Design review of a minibinder against a DUF507 protein

The target is a bacterial DUF507 domain-containing protein.

Target sequence: MRLTEDKVRRIAERLHDELAERGLLAYRDQPGQRPSDGRALRVKAIYDAIVADLKIEEEIDAEVERILATYSREIKGTERDILFRKHKEEVARKRGYIL

Starting binder, the first template: NLFFSGSRRLSPDAREIVRFMRRQAAKNPYLSPRLRRKIAAFLSEALESGRIDAERLAELFEEAIEELRRRGPVDSPEYLLFMAMYIELARELQ

The two are predicted to dock like this:
């Protein structure tokens, strides 16, 4: 998924605001905490969850690149695409990550 | 007025959003197992065909909203990422 940090932030804000507008969010107020503080914390939690998922796939891709680099011959074109996908499916499966 | 089919071709960006949504549906503790399975099957079919039924997608989103209303307000919206990506997916399908 090709998501910029700005796009991820926008998505996180929209989810929060959509749920809040529909009355679907519960907040646990803290003494001295302002309403904007509660929103900021929830938006950040959503943002961090999206980023964490995207980073897992980045790590999987990097591992697959390292596996392909161990081949004794240069792998190109369609053969490389097939091998990349095969290894990616295996690495993802071992990590419990749904592709 | 003409009868309109909601089937739409998935752009590369929309396909990646659907992949993300499918991953998040399995992790969602706030929606019933039945709805989670229905969403997963629908998104898997969309990925396999390369097309998605926009009307069916909207129906699943509203079912999710209705289940959340019956459950009551949530305090961990980071587990509802399927719904976040529905809003973004709707933008990509226009």
């Amino acid at each position: 998924m090709r998501l910029t940090e700005d796009k991820v932030r926008r998505i996180a804000e929209r989810l929060h605001d959509e749920l809040a507008e529909r009355g679907l969010l519960a907040y646990r107020d803290q003494p001295g905490q302002r309403p904007s503080d509660g929103r900021a914390l929830r938006v950040k939690a959503i943002y961090d969850a999206i980023v964490a998922d995207l980073k897992i796939e980045e790590e999987i891709d990097a591992e697959v690149e390292r596996i392909l680099a161990t081949y004794s011959r240069e792998i190109k074109g369609t053969e490389r695409d097939i091998l990349f996908r095969k290894h990616k499916e295996e690495v993802a499966r071992k990590r419990g990550y749904i592709l | 007025n003409l009868f309109f089919s909601g089937s739409r071709r998935l752009s590369p960006d929309a396909r990646e959003i659907v992949r993300f949504m499918r991953r998040q549906a399995a992790k969602n503790p706030y929606l019933s197992p039945r709805l989670r399975r229905k969403i997963a099957a629908f998104l898997s079919e969309a990925l396999e065909s390369g097309r998605i039924d926009a009307e069916r997608l909207a129906e699943l989103f509203e079912e999710a909203i209705e289940e959340l209303r019956r459950r009551g307000p949530v305090d961990s919206p980071e587990y509802l990422l399927f719904m976040a990506m529905y809003i973004e997916l709707a933008r990509e399908l226009q």

All structures and effects on binding described here are computed, and none has been measured.

The first mutant combines F20Q and L80D, and the predicted effect on binding is strongly unfavorable. In the template, Phe20 on binder helix 1 lies against target Ile50 and Asp53, while Leu80, in the loop before helix 4, meets target Leu19. The new glutamine hydrogen-bonds to Asp53, and the aspartate pairs with target Arg42 but sits against target Leu15 and Ile46. These polar bonds probably cannot repay the loss of two hydrophobic side chains and the cost of a charge in oily surroundings.

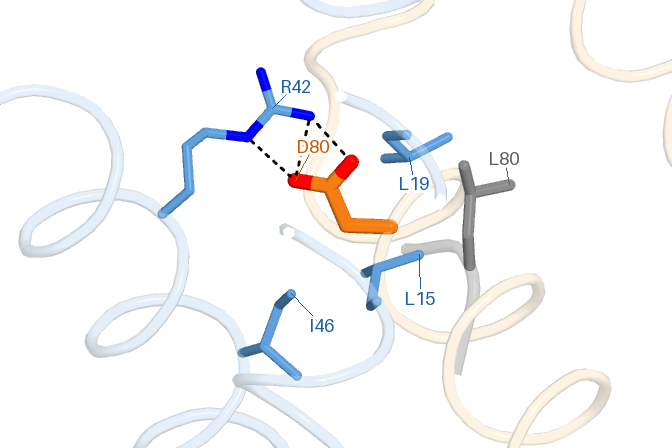
L80D with target Leu15, Leu19, Arg42 and Ile46, showing the old side chain in gray, the new one in orange and target residues in blue. In every panel, a dashed line is a polar contact in that particular model; only those that persist from model to model count as bonds in the text.

Relative to the template, R19P with R23G is expected to be highly detrimental to binding. Both arginines project from binder helix 1: Arg19 forms a salt bridge with target Glu57, and Arg23 forms one with target Asp53 while hydrogen-bonding to target Tyr97. The mutant cannot be placed reliably on the target. Losing both charge pairs is a plausible cause, and proline and glycine also tend to destabilize helices.

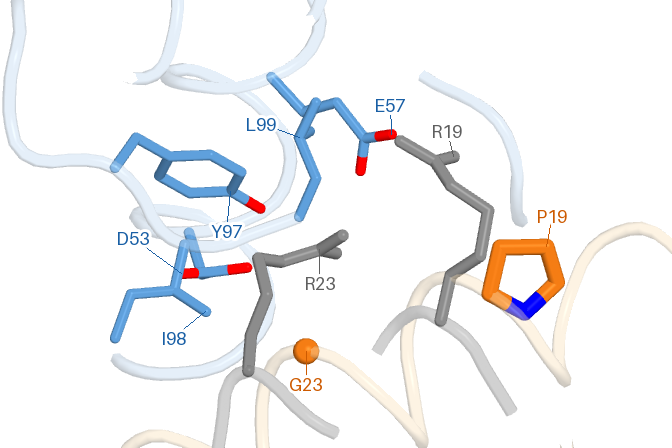
R19P and R23G near target Asp53, Glu57, Tyr97 and Ile98.

The R23F and D75W changes seem to hurt predicted binding badly. Phenylalanine could in principle cover target Tyr97 and Ile98 as binder Arg23 does, but it cannot make the arginine's polar bonds. In the binder loop, a bulky ring replaces Asp75, which touches target Ala26 and has a backbone hydrogen bond to target Arg42. No dependable complex emerges, so the new contacts are unknown.

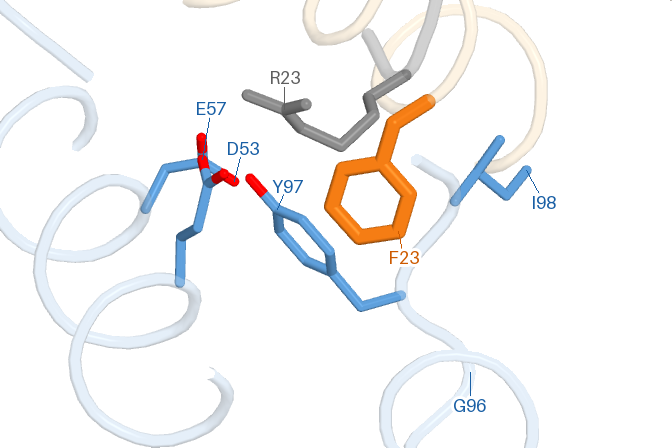
R23F near target Asp53, Glu57, Tyr97 and Ile98.

Against the template, R22E with F61L is computed to be far worse. Binder Arg22 donates a hydrogen bond to the backbone of target Leu99, which a glutamate side chain cannot do. Binder Phe61, on helix 3, only grazes the target's own Arg22, though it may support the binder's fold. The mutant's placement is uncertain, and either mutation could be responsible.

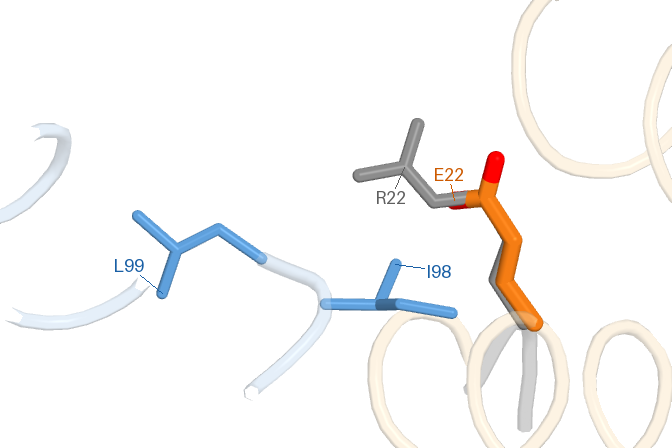
R22E beside target Ile98 and Leu99.

For R69N with M85L, the computed call is unfavorable. Asparagine at binder position 69 removes a positive charge close to target Arg22, seemingly a relief. On binder helix 4, however, Met85 reaches target Ile11 and Ile50, whereas leucine only brushes target Leu15. The binder loop also loses part of its hold on target residues 24 to 26. These losses appear to outweigh any easing of repulsion.

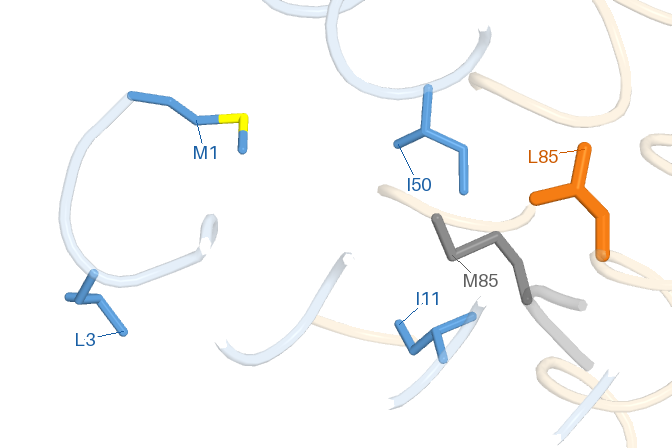
M85L with target Met1, Leu3, Ile11 and Ile50.

R23Y with F61E is predicted to be very detrimental relative to the template. Binder Tyr23 still rests against target Asp53, Tyr97 and Ile98, but lacks the arginine's salt bridge and hydrogen bond. New salt bridges, from binder Glu61 to target Arg22 and from binder Glu16 to target Arg2, do not rescue the mutant. This suggests that bulk alone is insufficient at position 23, although losing Phe61 may contribute.

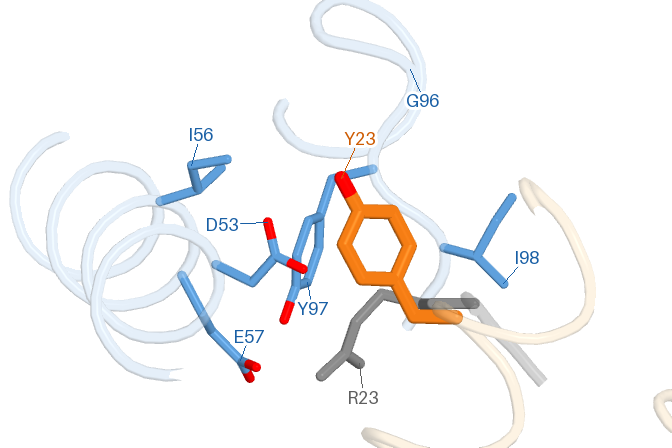
R23Y among target Asp53, Glu57, Tyr97 and Ile98.

Making V74W and E88Q together seems to hurt modelled binding. Binder Val74 forms backbone-to-backbone hydrogen bonds with target Leu24 and Ala26, whereas tryptophan leans on target Leu24 and Leu25. Binder Glu88 pairs with target Lys7 and Arg10, while glutamine finds no lasting partner. The binder also shifts on the target, perhaps because two sets of polar anchors go at once.

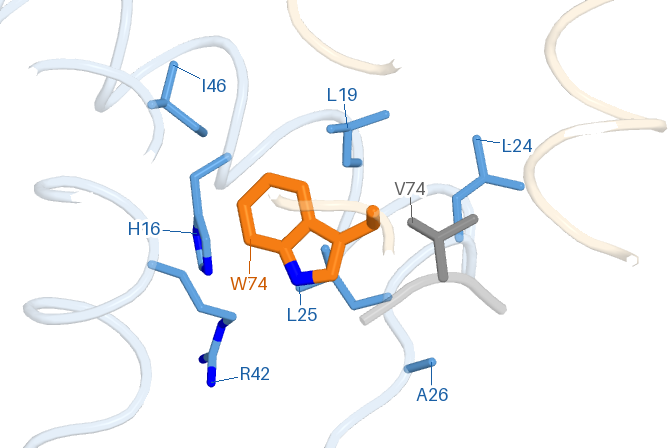
V74W near target Leu24, Leu25, Ala26 and Arg42.

Compared with the template, E67G with I87F is predicted to bind better. Binder position 67, on helix 3, makes no sustained contact with either side chain. On helix 4, Ile87 touches target Glu18, and phenylalanine extends that contact to target Arg22. The ring plausibly covers more of the nonpolar stems of these charged residues, although its effect is not isolated from that of the glycine. Both mutations are carried forward into the new template.

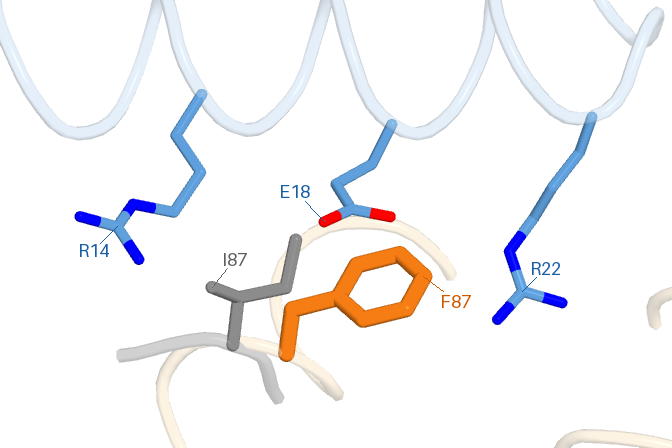
I87F with target Arg14, Glu18 and Arg22.

P73S with E88A receives an unfavorable prediction for binding. Binder Pro73 nestles against target Leu24, Leu25 and Ala26. Serine gives up that contact, and neighboring binder Val74 loses both backbone hydrogen bonds, suggesting that proline's rigid ring helps shape the loop. At binder position 88, alanine keeps the contact with target Ile11 that glutamate makes in this template, but removes the charge.

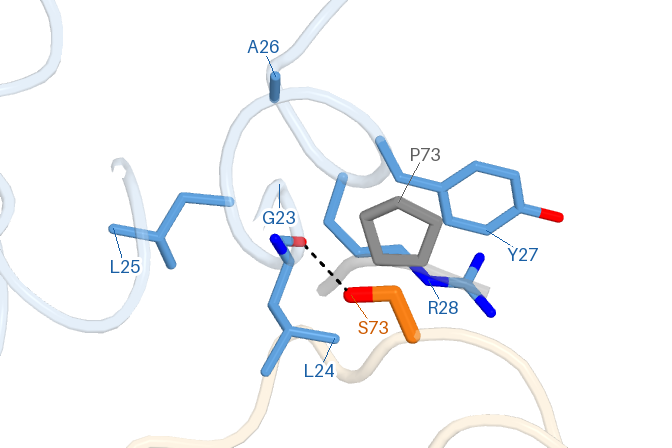
P73S beside target Leu24, Leu25 and Ala26.

Relative to the template, E16N with M85R is expected to damage binding severely. Binder Glu16 touches target Met1 and lies near the like charge of target Glu57, while binder Met85 rests on target Ile50. The mutant has no trustworthy bound arrangement. Arginine would put a charge against a hydrophobic patch, which seems the likelier source of trouble.

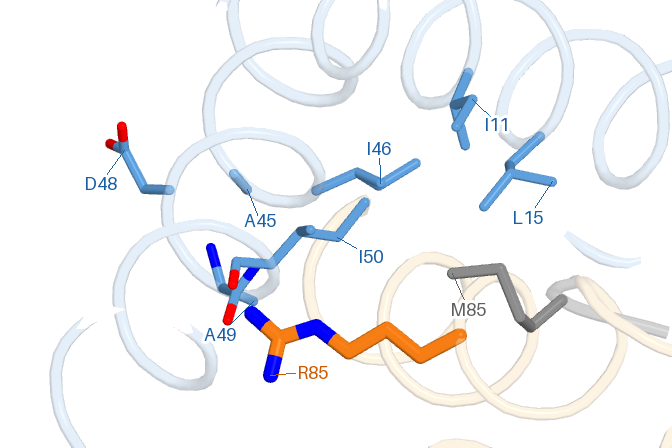
M85R laid onto the template's pose, with target Ile11, Leu15, Ile46 and Ile50.

The R23V and M85Y changes appear to hurt greatly in the prediction. In this template binder Arg23 also hydrogen-bonds to the backbone of target Ile98, and valine can reproduce none of its polar bonds. Tyrosine at binder position 85 may fit less easily against target Ile50 than flexible methionine. Both explanations are tentative, since the mutant's position on the target is unresolved.

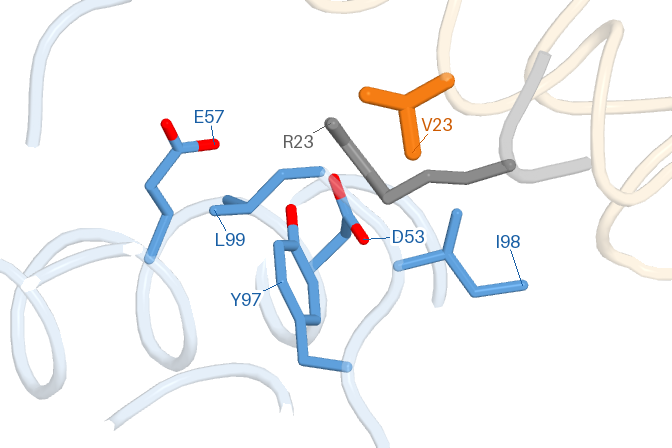
R23V near target Asp53, Tyr97 and Ile98.

Set against the template, E78D with E88Q is modelled as worse. Glu78 in the binder loop lies on target Ala45, and the shorter aspartate scarcely reaches it or target Ala49. Binder Gln88 keeps contact with target Ile11 and gains a hydrogen bond to target Arg14. The cost may come from reduced reach at 78, or from removing an acid opposite a target helix rich in basic residues.

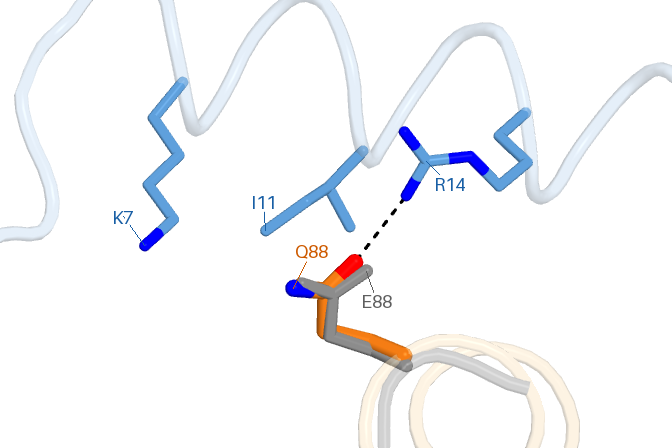
E88Q with target Lys7, Ile11 and Arg14.

For D75E with Y79K, the computed verdict on binding is favorable. Both lie in the binder loop. Asp75 only skims target Ala26 and Arg42 in this template, and the longer glutamate settles against that alanine. Position 79 has no persistent target contact before or after, and binder Met85 loses touch with target Ile50. These contacts do not clearly explain the gain. Both mutations join E67G and I87F in the template.

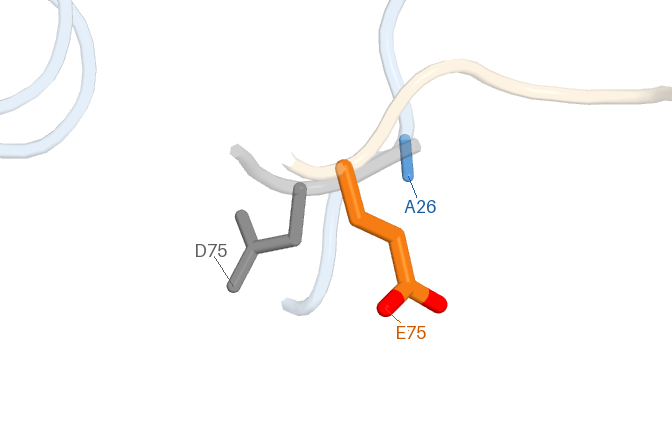
D75E beside target Ala26.

I65A with P77F is predicted to be strongly detrimental relative to this template. Ile65 on binder helix 3 covers target Arg22 and Leu24, which alanine does not reach. Binder Pro77 fits among target Leu25, Arg42 and Ile46, whereas phenylalanine lies over target Ala45, Ile46 and Ala49. Binder Leu68, Glu75 and Glu78 also lose contacts, so the pair seems to unseat both helix 3 and the loop.

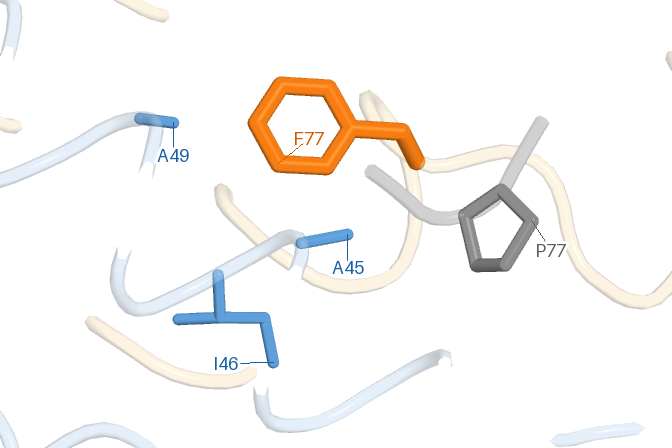
P77F with target Ala45, Ile46 and Ala49, the template binder laid onto the mutant's pose.

The A26E and K38R changes seem to do little to predicted binding. The binder's Ala26, on helix 1, is just within reach of target Ile98, and glutamate makes fuller contact. Binder position 38, on helix 2, has no regular target partner as lysine or arginine. The extra contact brings no evident benefit, and the template stays as it is.

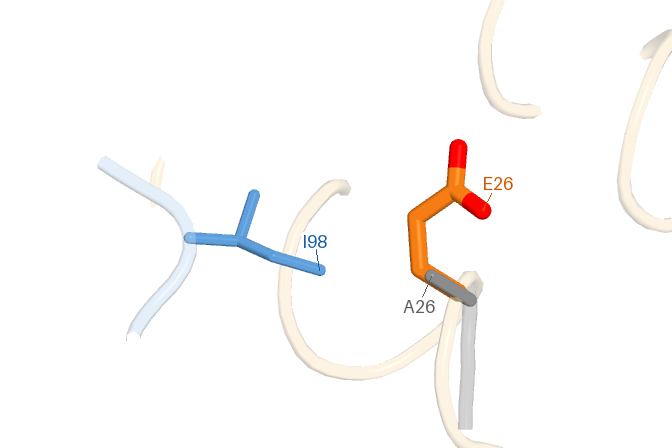
A26E beside target Ile98.

Next to the template, R9P with R71A is computed to be about equivalent. Binder Arg9 lies in a strand and Arg71 in helix 3, and neither they nor their replacements engage the target consistently. That probably explains the tolerance, and neither mutation is kept.

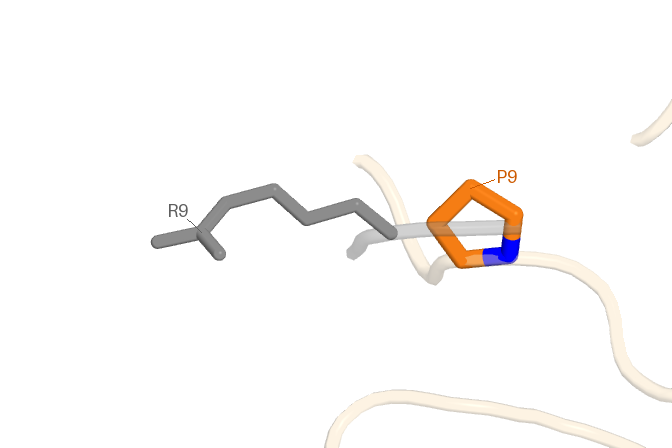
R9P, with no target residue close enough to be drawn.

For A26E with A54L, the predicted effect on binding is roughly neutral. Binder Glu26 again meets target Ile98, while position 54 on binder helix 3 makes no stable contact either way. Similar results with two different partner mutations suggest that A26E itself matters little. The template is unchanged.

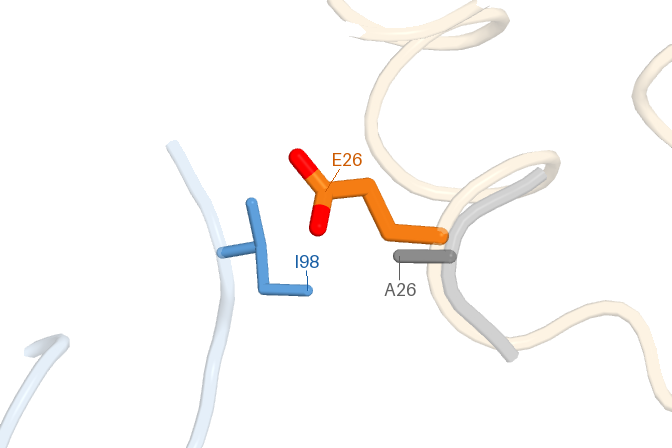
A26E with target Ile98.

Relative to the template, P73L with F87Q is expected to be detrimental to binding. Binder Pro73 here touches target Ala26, and leucine spreads across target Leu24 and Leu25 as well, but lacks proline's backbone constraint. Binder Phe87 now lies over target Arg14, Leu15 and Glu18. Glutamine hydrogen-bonds to the two charged residues and loses Leu15. The added contacts apparently fail to make up for lost hydrophobic cover, lost loop rigidity or both.

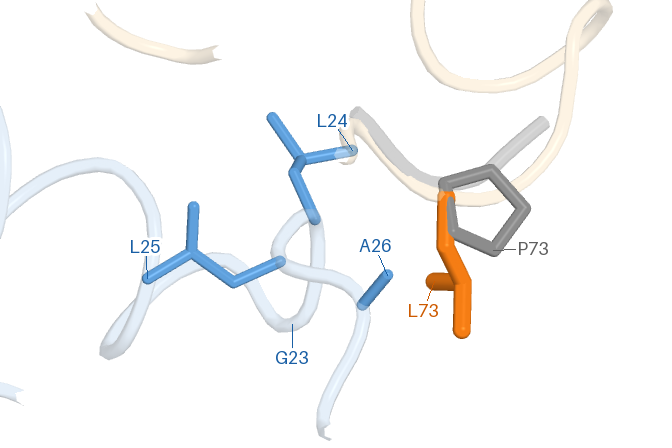
P73L beside target Leu24, Leu25 and Ala26.

The F82G and F87V changes seem to hurt predicted binding. Valine at binder position 87 retains only the contact with target Glu18, in keeping with a preference for a broad ring there. Binder Phe82 has no steady role at the interface, but glycine could weaken helix 4, so the loss cannot be assigned to valine alone. Neither mutation is kept.

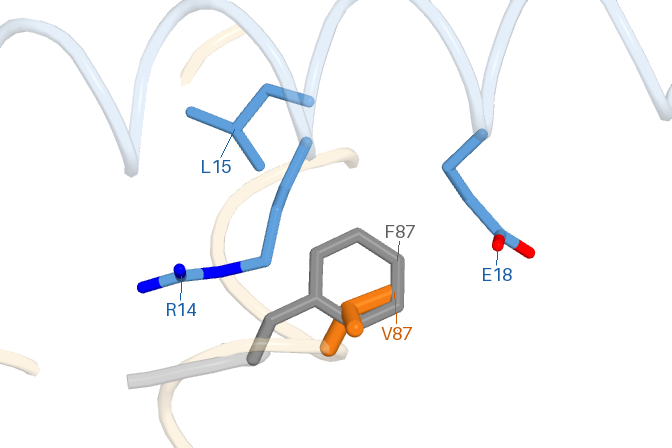
F87V with target Arg14, Leu15 and Glu18.

The best design overall carries E67G, D75E, Y79K and I87F. It is predicted to bind better than the starting binder, and its interface is modelled with confidence.

Final sequence: NLFFSGSRRLSPDAREIVRFMRRQAAKNPYLSPRLRRKIAAFLSEALESGRIDAERLAELFEEAIEGLRRRGPVESPEKLLFMAMYFELARELQ

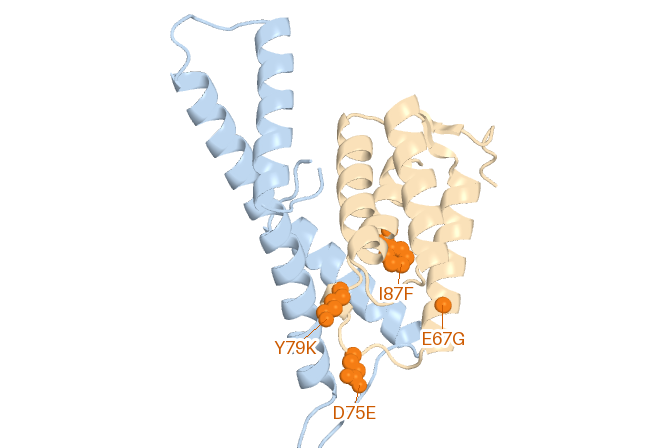
The final complex, with the target in pale blue, the binder in pale orange and the side chains that differ from the start as orange spheres.

Because every mutant carries two mutations, preferences at single positions remain inferences. On binder helix 1, the predictions favor arginines at 19, 22 and 23, facing target Asp53, Glu57 and the tail from Tyr97 to Leu99, with binder Phe20 against target Ile50 and Leu54. Arg23 has the most support, since every mutant replacing it, whether with a small or an aromatic residue, is predicted to be far worse.

On binder helix 3 and the following loop, the predictions favor a substantial hydrophobic side chain at 65, prolines at 73 and 77, and a Val74 backbone positioned to bond with target Leu24 and Ala26. Glutamate appears preferable to aspartate at binder positions 75 and 78, the former in company with Lys79. Binder Leu80, Leu81, Ala84 and Met85 cover the hydrophobic surface formed by target Ile11, Leu15, Leu19, Ala49 and Ile50, although 81 and 84 are untested. Further along helix 4, the favored choices are an aromatic ring at 87, over target Arg14, Leu15 and Glu18, and glutamate at 88, near target Lys7.

The predictions weigh against charges at binder positions 80 and 85, helix-breaking residues on the contact face of helix 1, and exchanging hydrophobic cover for an extra hydrogen bond or salt bridge.